# Substitutions in a minibinder against a plant neddylation protein

A tryptophan, flanked by an alanine and a proline, marks a loop in the target, the Defective in cullin neddylation protein of flowering plants (Mesangiospermae). That loop and the neighbouring helices formed the site for a 71-residue, three-helix minibinder. All the structures and binding outcomes here came from prediction, and none was measured.

Target sequence: MIMVEGISRLCNDLQVDPEDIVMLVISWHMKAATMCEFSRQEFVGGLQSLGVDSLEKLREKIPSMRAELKDELQCFPDKFCEIYNFAFAWAKEKGQKSLALETAIGMWQLLFAEKQWPLIDHWCQFLQARHNKAISRDTWSQLLEFAKTIDPQLSNYDAEGAWPYLIDEFVEYLIENEIVQRRS

Starting binder: SPEVEAREAELDELVNQLAEVRSRALAAVVEAGGSEEEYFSLPYGFSLEERELRPRIDALRLEIKRRRRAA

A model of the two together, with the target as the first chain:
């Protein structure tokens, strides 16, 4: 098992910030269970998945790893969505079923940094204002589904649909604070 | 409410199971020589297990909403 110190060394060798999204992408290729540790087998598997046999070649792959998350025609290309859903288990503390609120907010800010979804800051502010507890996997996965499928003006949102209740409360927050106009 | 918390725990378990099912489906496509693009083109509910989990997840979400609205 390679621990936190091993991850710091990897970041140094790659010359990337530990908080850089590239570390999440590399971890996805490794199929790492958590951000704090990975096995030698996970690491070797990640290098094979990226088609590289050295840290120098891994570093050369960094620009392409960033490009995989983007598509000029789609805000949320399929690989971004796969990595987004991977991030929950990866960022969650070992032995916990949910993701700590501040960790979830940090991950959302990281994942959405290059996205043009206008509600992401409002979502994070809503969560902080409500002092909500940890984030469930269902809330995590459904926030992306909401961003992908619901118009930012909420024109196609259905309160009777099978959204998690926290998403419904976010919608009420948006309307109550006049961020989105109530349909009459 | 202990009843709502129990249903939320049940929902989390099913959502985790669904994530595992989807991960196995992706791995199976790649192992068979397919690509991630081919995986993403598969019809929704690629496995029987996925088709059984999704309605149960929807039902739990609606049940939790109903209980919270009543409280």
């Amino acid at each position: 098992m390679i621990m936190v110190e091993g991850i710091s060394r990897l970041c140094n060798d790659l010359q990337v910030d530990p908080e850089d999204i590239v570390m999440l992408v590399i971890s996805w290729h490794m199929k790492a269970a958590t951000m704090c540790e990975f096995s030698r087998q996970e690491f070797v598997g990640g290098l094979q998945s990226l088609g590289v046999d050295s840290l120098e070649k891994l570093r050369e792959k960094i620009p392409s790893m960033r490009a995989e998350l983007k598509d000029e025609l789609q805000c949320f290309p399929d690989k971004f969505c796969e990595i987004y859903n991977f991030a929950f288990a990866w960022a969650k503390e070992k032995g916990q079923k949910s993701l700590a609120l501040e960790t979830a907010i940090g991950m959302w800010q990281l994942l959405f940094a290059e996205k043009q979804w206008p509600l992401i800051d409002h979502w994070c502010q809503f969560l902080q204002a409500r002092h909500n507890k940890a984030i469930s996997r269902d809330t995590w996965s459904q926030l992306l589904e909401f961003a992908k499928t619901i118009d930012p003006q909420l024109s196609n949102y259905d309160a009777e649909g099978a959204w998690p209740y926290l998403i419904d409360e976010f919608v009420e927050y948006l309307i109550e604070n006049e961020i989105v106009q109530r349909r009459s | 409410s202990p009843e709502v918390e129990a249903r939320e725990a049940e929902l989390d378990e099913l959502v985790n199971q669904l994530a595992e099912v989807r991960s196995r489906a992706l791995a199976a496509v790649v192992e068979a020589g397919g690509s991630e693009e081919e995986y993403f083109s598969l019809p929704y509910g690629f496995s029987l297990e996925e088709r059984e989990l999704r309605p149960r997840i929807d039902a739990l979400r609606l049940e939790i909403k109903r209980r919270r609205r009543a409280a």

In the starting model, binder helix 1 lay against the target's R137 and D138, helix 2 reached D78 and K79, and helix 3 followed the loop around W163. Every substitution was made in the binder, and each candidate was built from, and compared with, the best design so far.

## 1. R61Q and R69M

The binder's R61 formed a salt bridge with the target's D138, lay against Q142 and A162, and hydrogen-bonded to the A162 backbone. R69 paired with the target's E160 and bonded to the A159 backbone. Replacing both was predicted to be very harmful. The candidate could not be placed reliably. Losing positive charge beside acidic residues was a likely cause, though the arginines' shares could not be separated.

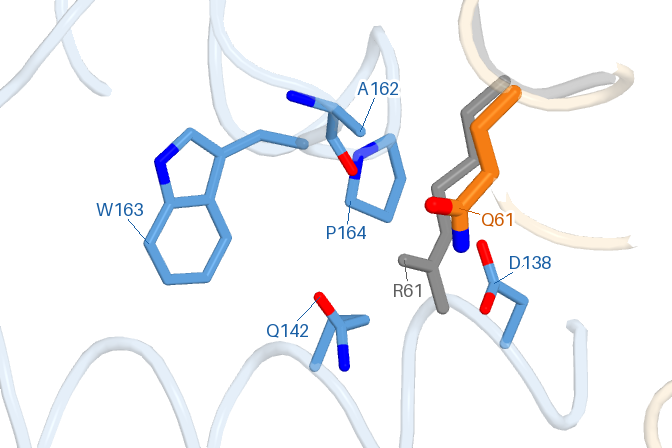
R61Q, laid onto the earlier pose near target D138, Q142 and A162, with the old side chain gray, the new one orange and target residues blue. Throughout, dashed lines are the polar contacts of just the one model drawn; a bond that most other predictions lack is treated as absent in the text.

## 2. F40Y and K65N

F40 rested against the target's D78. K65 made a salt bridge with the target's D168 and hydrogen bonds to the backbone of A159, G161 and W163. This candidate was expected to be a weaker binder, and its position was uncertain. Asparagine probably lacked the reach and charge to replace lysine, but the added hydroxyl at position 40 may also have mattered.

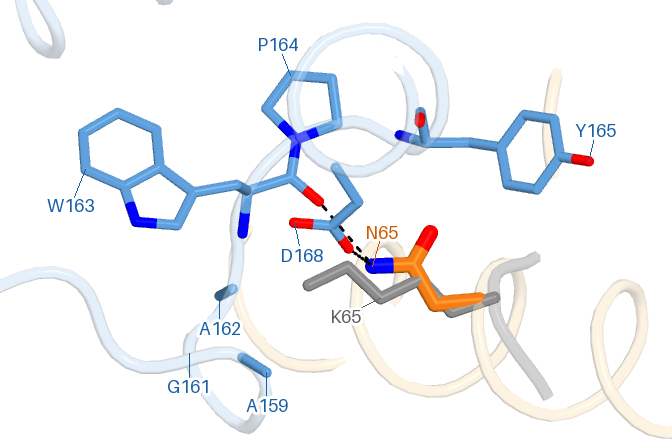
K65N beside the target's A159, G161, W163 and D168.

## 3. L62F

L62, on helix 3, leaned on the target's A162. Phenylalanine here was predicted to be harmful. The ring touched both G161 and A162, and elsewhere the binder's D12 bonded to the D138 backbone and its L26 met W28. These added contacts did not account for the result; perhaps the rigid ring sat awkwardly against the loop.

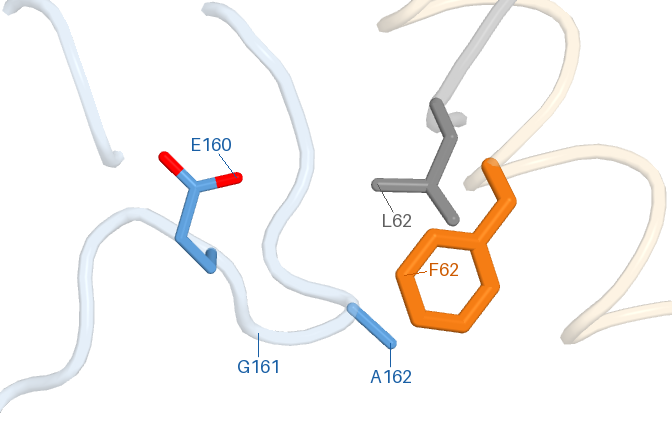
L62F with target E160, G161 and A162.

## 4. D58F

One helical turn away, D58 also lay against the target's A162. With phenylalanine in its place, the design was expected to be a much weaker binder. No dependable pose emerged. The ring may have crowded the loop, or the lost negative charge may have been useful.

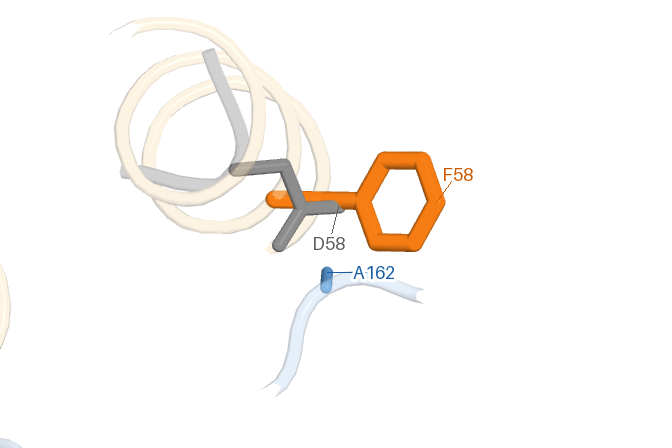
D58F next to target A162.

## 5. V15E

V15, on helix 1, nestled against the target's R137 and D138. The substitution was predicted to be harmful, and the model gave no trustworthy placement. Although glutamate can pair with arginine, here it would have replaced a compact nonpolar contact with a charge close to D138, which may have repelled it.

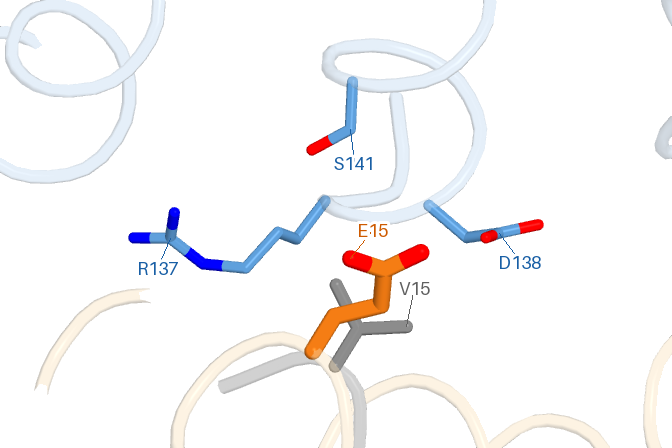
V15E near target R137, D138 and S141.

## 6. E36L

E36, on helix 2, formed a salt bridge with the target's K79. The leucine candidate was expected to be a weaker binder. Its docking was uncertain, plausibly because leucine offered the lysine no countercharge.

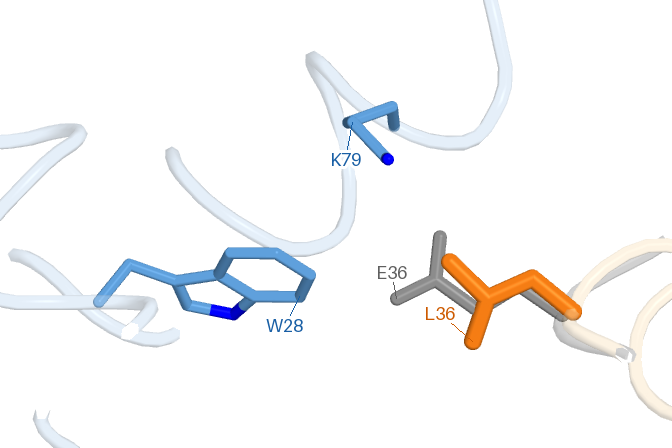
E36L laid onto the earlier pose, with target W28 and K79.

## 7. E36I

Isoleucine next replaced the same glutamate, the partner of the target's K79. This was predicted to be harmful. I36 settled against the target's W28, but that nonpolar contact apparently did not repay the lost salt bridge. Both substitutions suggested that the starting design benefited from an acid here.

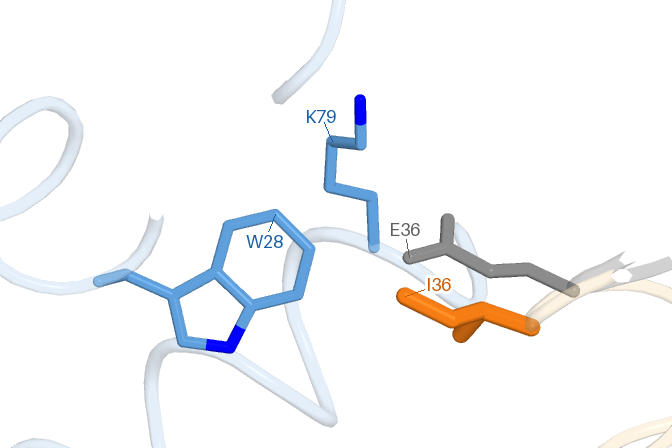
E36I with target W28 and K79.

## 8. D12H and R61V

D12 only grazed the target's S136 and R137, whereas R61 linked D138, Q142 and A162. The pair was expected to give a much weaker binder, and the complex could not be modelled with confidence. Valine could supply neither arginine's charge nor its side-chain hydrogen bonds, making R61V the likelier cause, although neither substitution was tested alone.

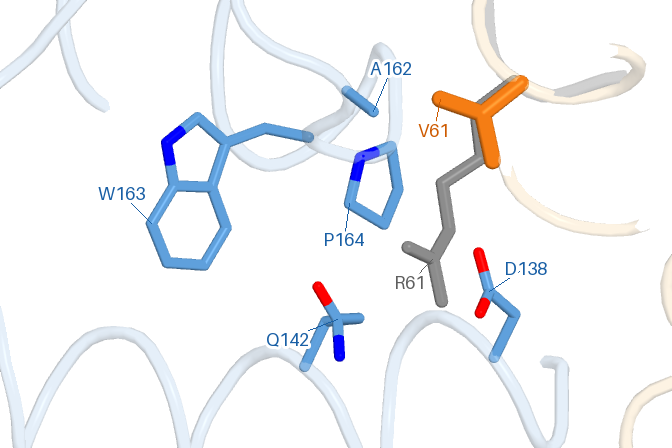
R61V laid onto the earlier pose, among target D138, Q142, A162, W163 and P164.

## 9. L11D and V30A

L11 sat against the target's D138, while V30 had no consistent contact with the target. Together the substitutions were predicted to be very harmful. The binder's placement became unreliable. An aspartate facing another aspartate offered one explanation, though trimming V30 could also have loosened the binder's own fold.

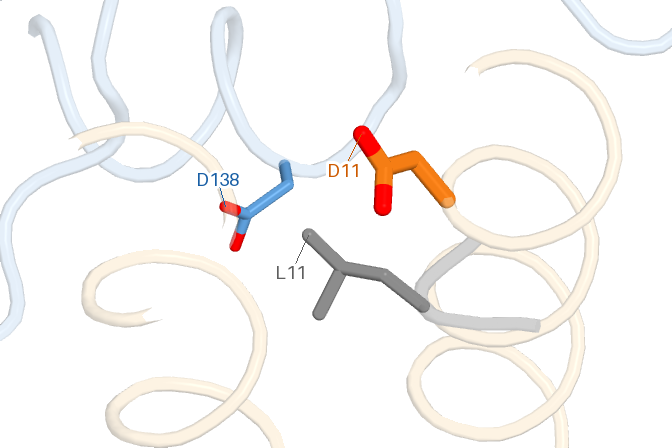
L11D laid onto the earlier pose beside target D138.

## 10. E31A and Y39G

E31, on helix 1, made no lasting contact with the target, and Y39, on helix 2, merely brushed the target's E82. This candidate was expected to be a much stronger binder. It became the best design so far, and both substitutions were carried forward.

Neither new residue engaged the target steadily, and the binder's R69 lost its salt bridge to E160, pairing with D168 instead. The binder's F40 now lay among W28, D78, K79 and E82. Removing the tyrosine might have let helix 2 seat differently, but this candidate could not divide the credit between the substitutions.

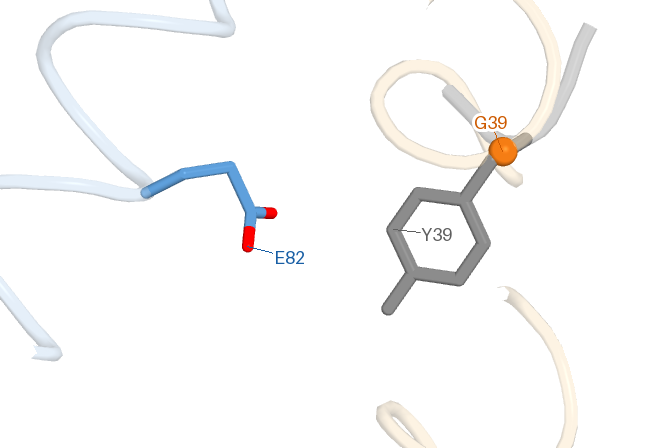
Y39G near target E82.

## 11. D12N and R69Q

D12 lightly touched the target's S136, R137 and D138, and R69 held its salt bridge to D168. Neutralizing both was predicted to be very harmful. N12 kept the same glancing contacts, whereas Q69 lost its hold on the target, and a new bridge from the binder's E37 to K79 did not compensate. This pointed to R69, without excluding a role for the charge of D12.

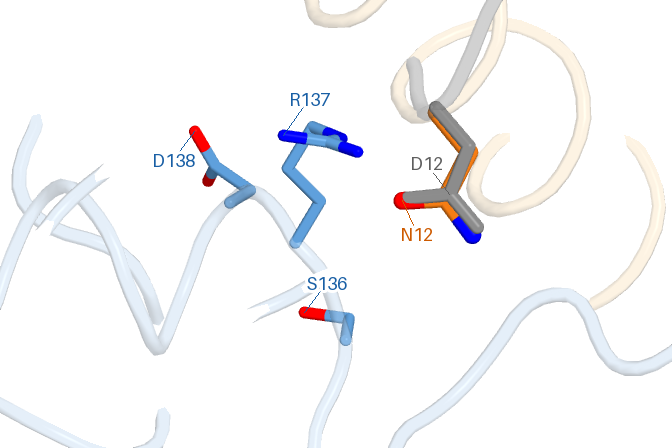
D12N with target S136, R137 and D138.

## 12. D58E

D58 still rested on the target's A162. Lengthening it by one methylene was predicted to be helpful, and E58 was carried forward in the new best design so far. Its partner remained A162, so the contacts alone did not explain the gain. Glutamate may have fitted the loop more comfortably, and it generally suits a helix better than aspartate does.

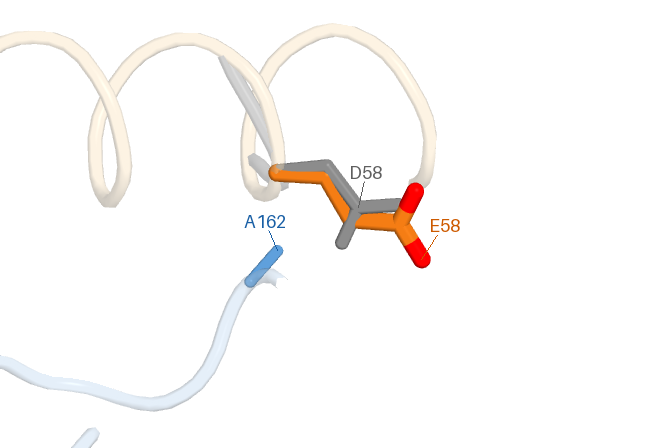
D58E beside target A162.

## 13. G39Y

G39 had no regular target contact, and this candidate restored the original tyrosine while keeping A31 and E58. It was expected to be a weaker binder. Y39 again skimmed the target's E82. The binder's A19 met R137 and its E36 reached W28 and K79, but its K65 slipped off Y165. This reversal isolated a benefit of glycine, perhaps because the tyrosine altered how the whole binder sat.

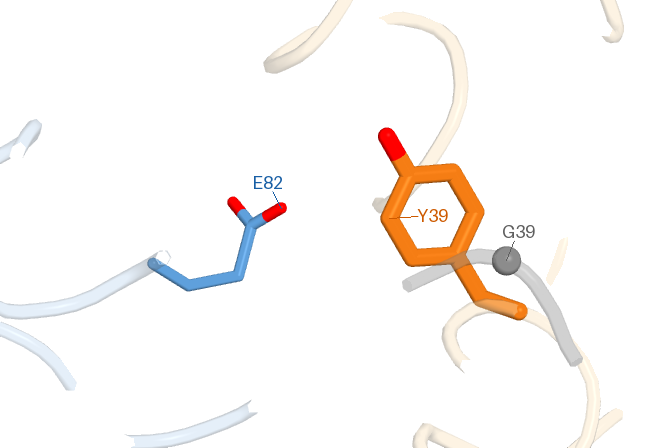
G39Y near target E82.

## 14. E36I and F40Y

By now E36 had no persistent target partner, while F40 lay against the target's W28, D78, K79 and E82. The combination was predicted to be very harmful. I36 touched D78, and Y40 no longer held any steady contact. The hydroxyl may have been hard to accommodate there, but E36I alone had been unfavorable in the starting design, so both could have contributed.

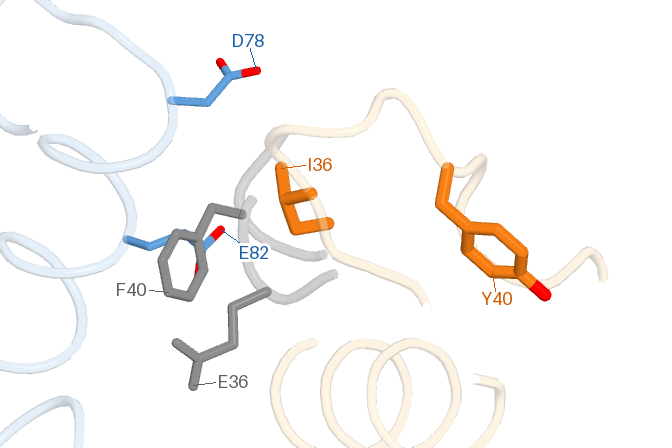
F40Y and E36I near target D78 and E82, with the old binder laid onto the new pose.

## 15. N16D and R68L

N16 hydrogen-bonded to the target's R137, and R68 lay along the target's Y165. The pair was predicted to be harmless but brought no clear gain, so it was not kept. D16 formed salt bridges with K97 and R137, and L68 maintained contact with Y165, much as the nonpolar stem of arginine could. Both positions may have been tolerant, or opposing effects may have cancelled.

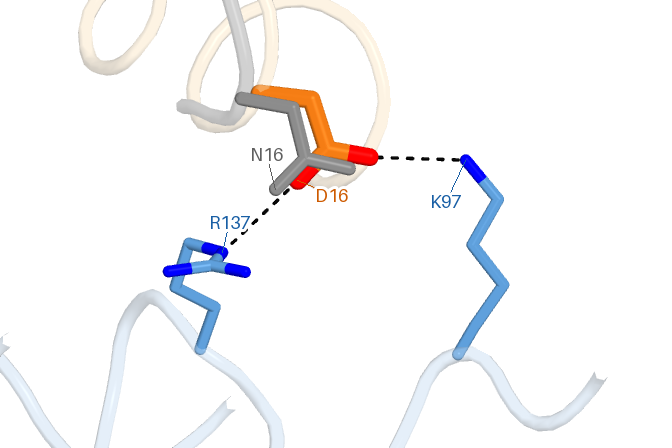
N16D with target K97 and R137.

## 16. L62I

L62 remained in contact with the target's A162. Its isomer was predicted to be harmless, leaving the best design so far unchanged. I62 touched the same alanine. Taken with L62F, this suggested that a medium-sized aliphatic side chain suited the loop better than an aromatic ring did.

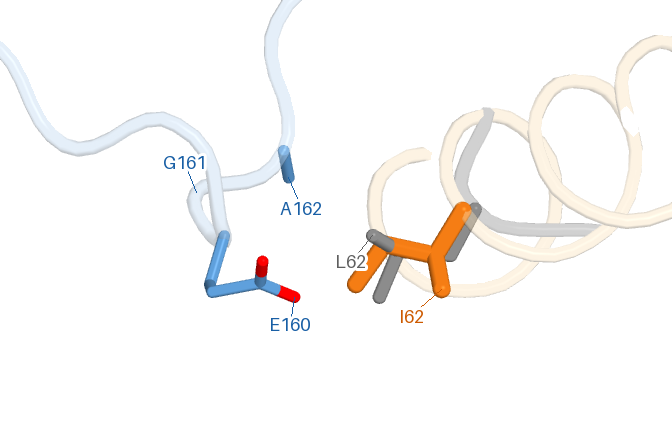
L62I beside target E160, G161 and A162.

## 17. E58K

E58 lay against the target's A162, and lysine reversed its charge. The candidate was expected to be a weaker binder. K58 still reached A162, but the binder's K65 lost contact with Y165. Since both acids fared better than their phenylalanine or lysine replacements, negative charge probably mattered, perhaps by steadying the binder's nearby R61. The uncharged A162 offered no direct explanation.

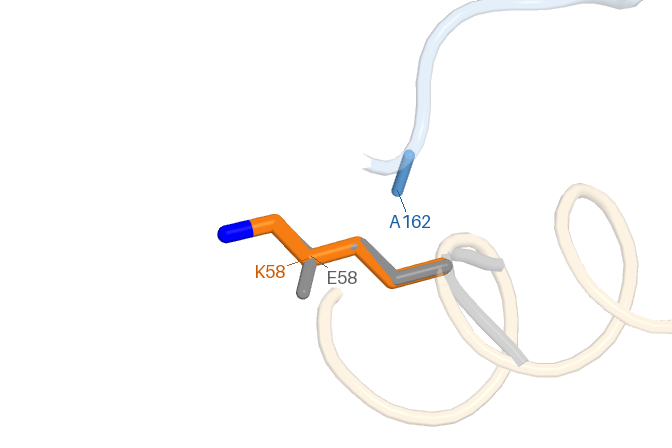
E58K next to target A162.

## The resulting design

The best design overall was candidate 12, carrying E31A, Y39G and D58E. It was expected to be a much stronger binder than the starting design, and its interface was modelled with confidence.

Final binder: SPEVEAREAELDELVNQLAEVRSRALAAVVAAGGSEEEGFSLPYGFSLEERELRPRIEALRLEIKRRRRAA

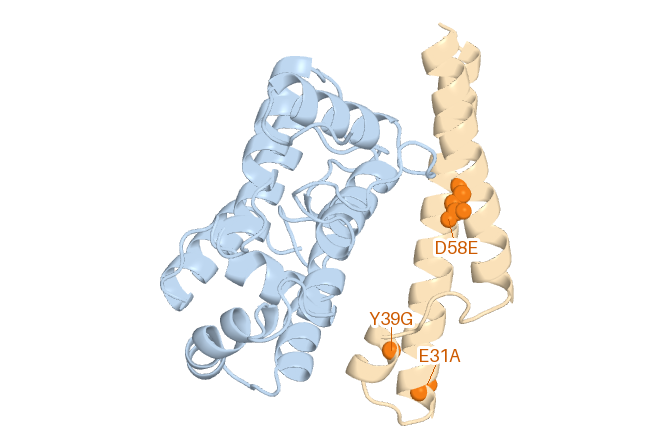
The whole final complex, with the target pale blue, the binder pale orange and side chains that differ from the start as orange spheres.

## What the predictions favored

On helix 3, the predictions favored long, positive side chains facing the target's acids and loop backbone. The binder's R61 joined D138, Q142, A162 and P164; K65 reached the G161 and W163 backbone, Y165 and D168; and R69 also paired with D168. Every candidate that replaced one of these was predicted to bind less well, though each carried another substitution. Against the target's A162, glutamate was preferred at binder position 58 and leucine or isoleucine at 62.

On helix 1, the models favored keeping nonpolar L11 and V15 against the target's D138 and R137, with a polar partner for R137 at position 16. The binder's R22 also bridged to E82, and its loop residue Y44 hydrogen-bonded to E145, but neither was tested. On helix 2, the favored arrangement was phenylalanine at 40, among the target's W28, D78, K79 and E82, with glycine at 39 and glutamate retained at 36.

The predictions argued against acids facing D138, aromatic rings at 58 or 62, lysine at 58, leucine or isoleucine at 36, and tyrosine at 39 or, less certainly, 40. Extra contacts alone were a poor guide to predicted binding, and the largest gain came from shortening side chains that scarcely met the target.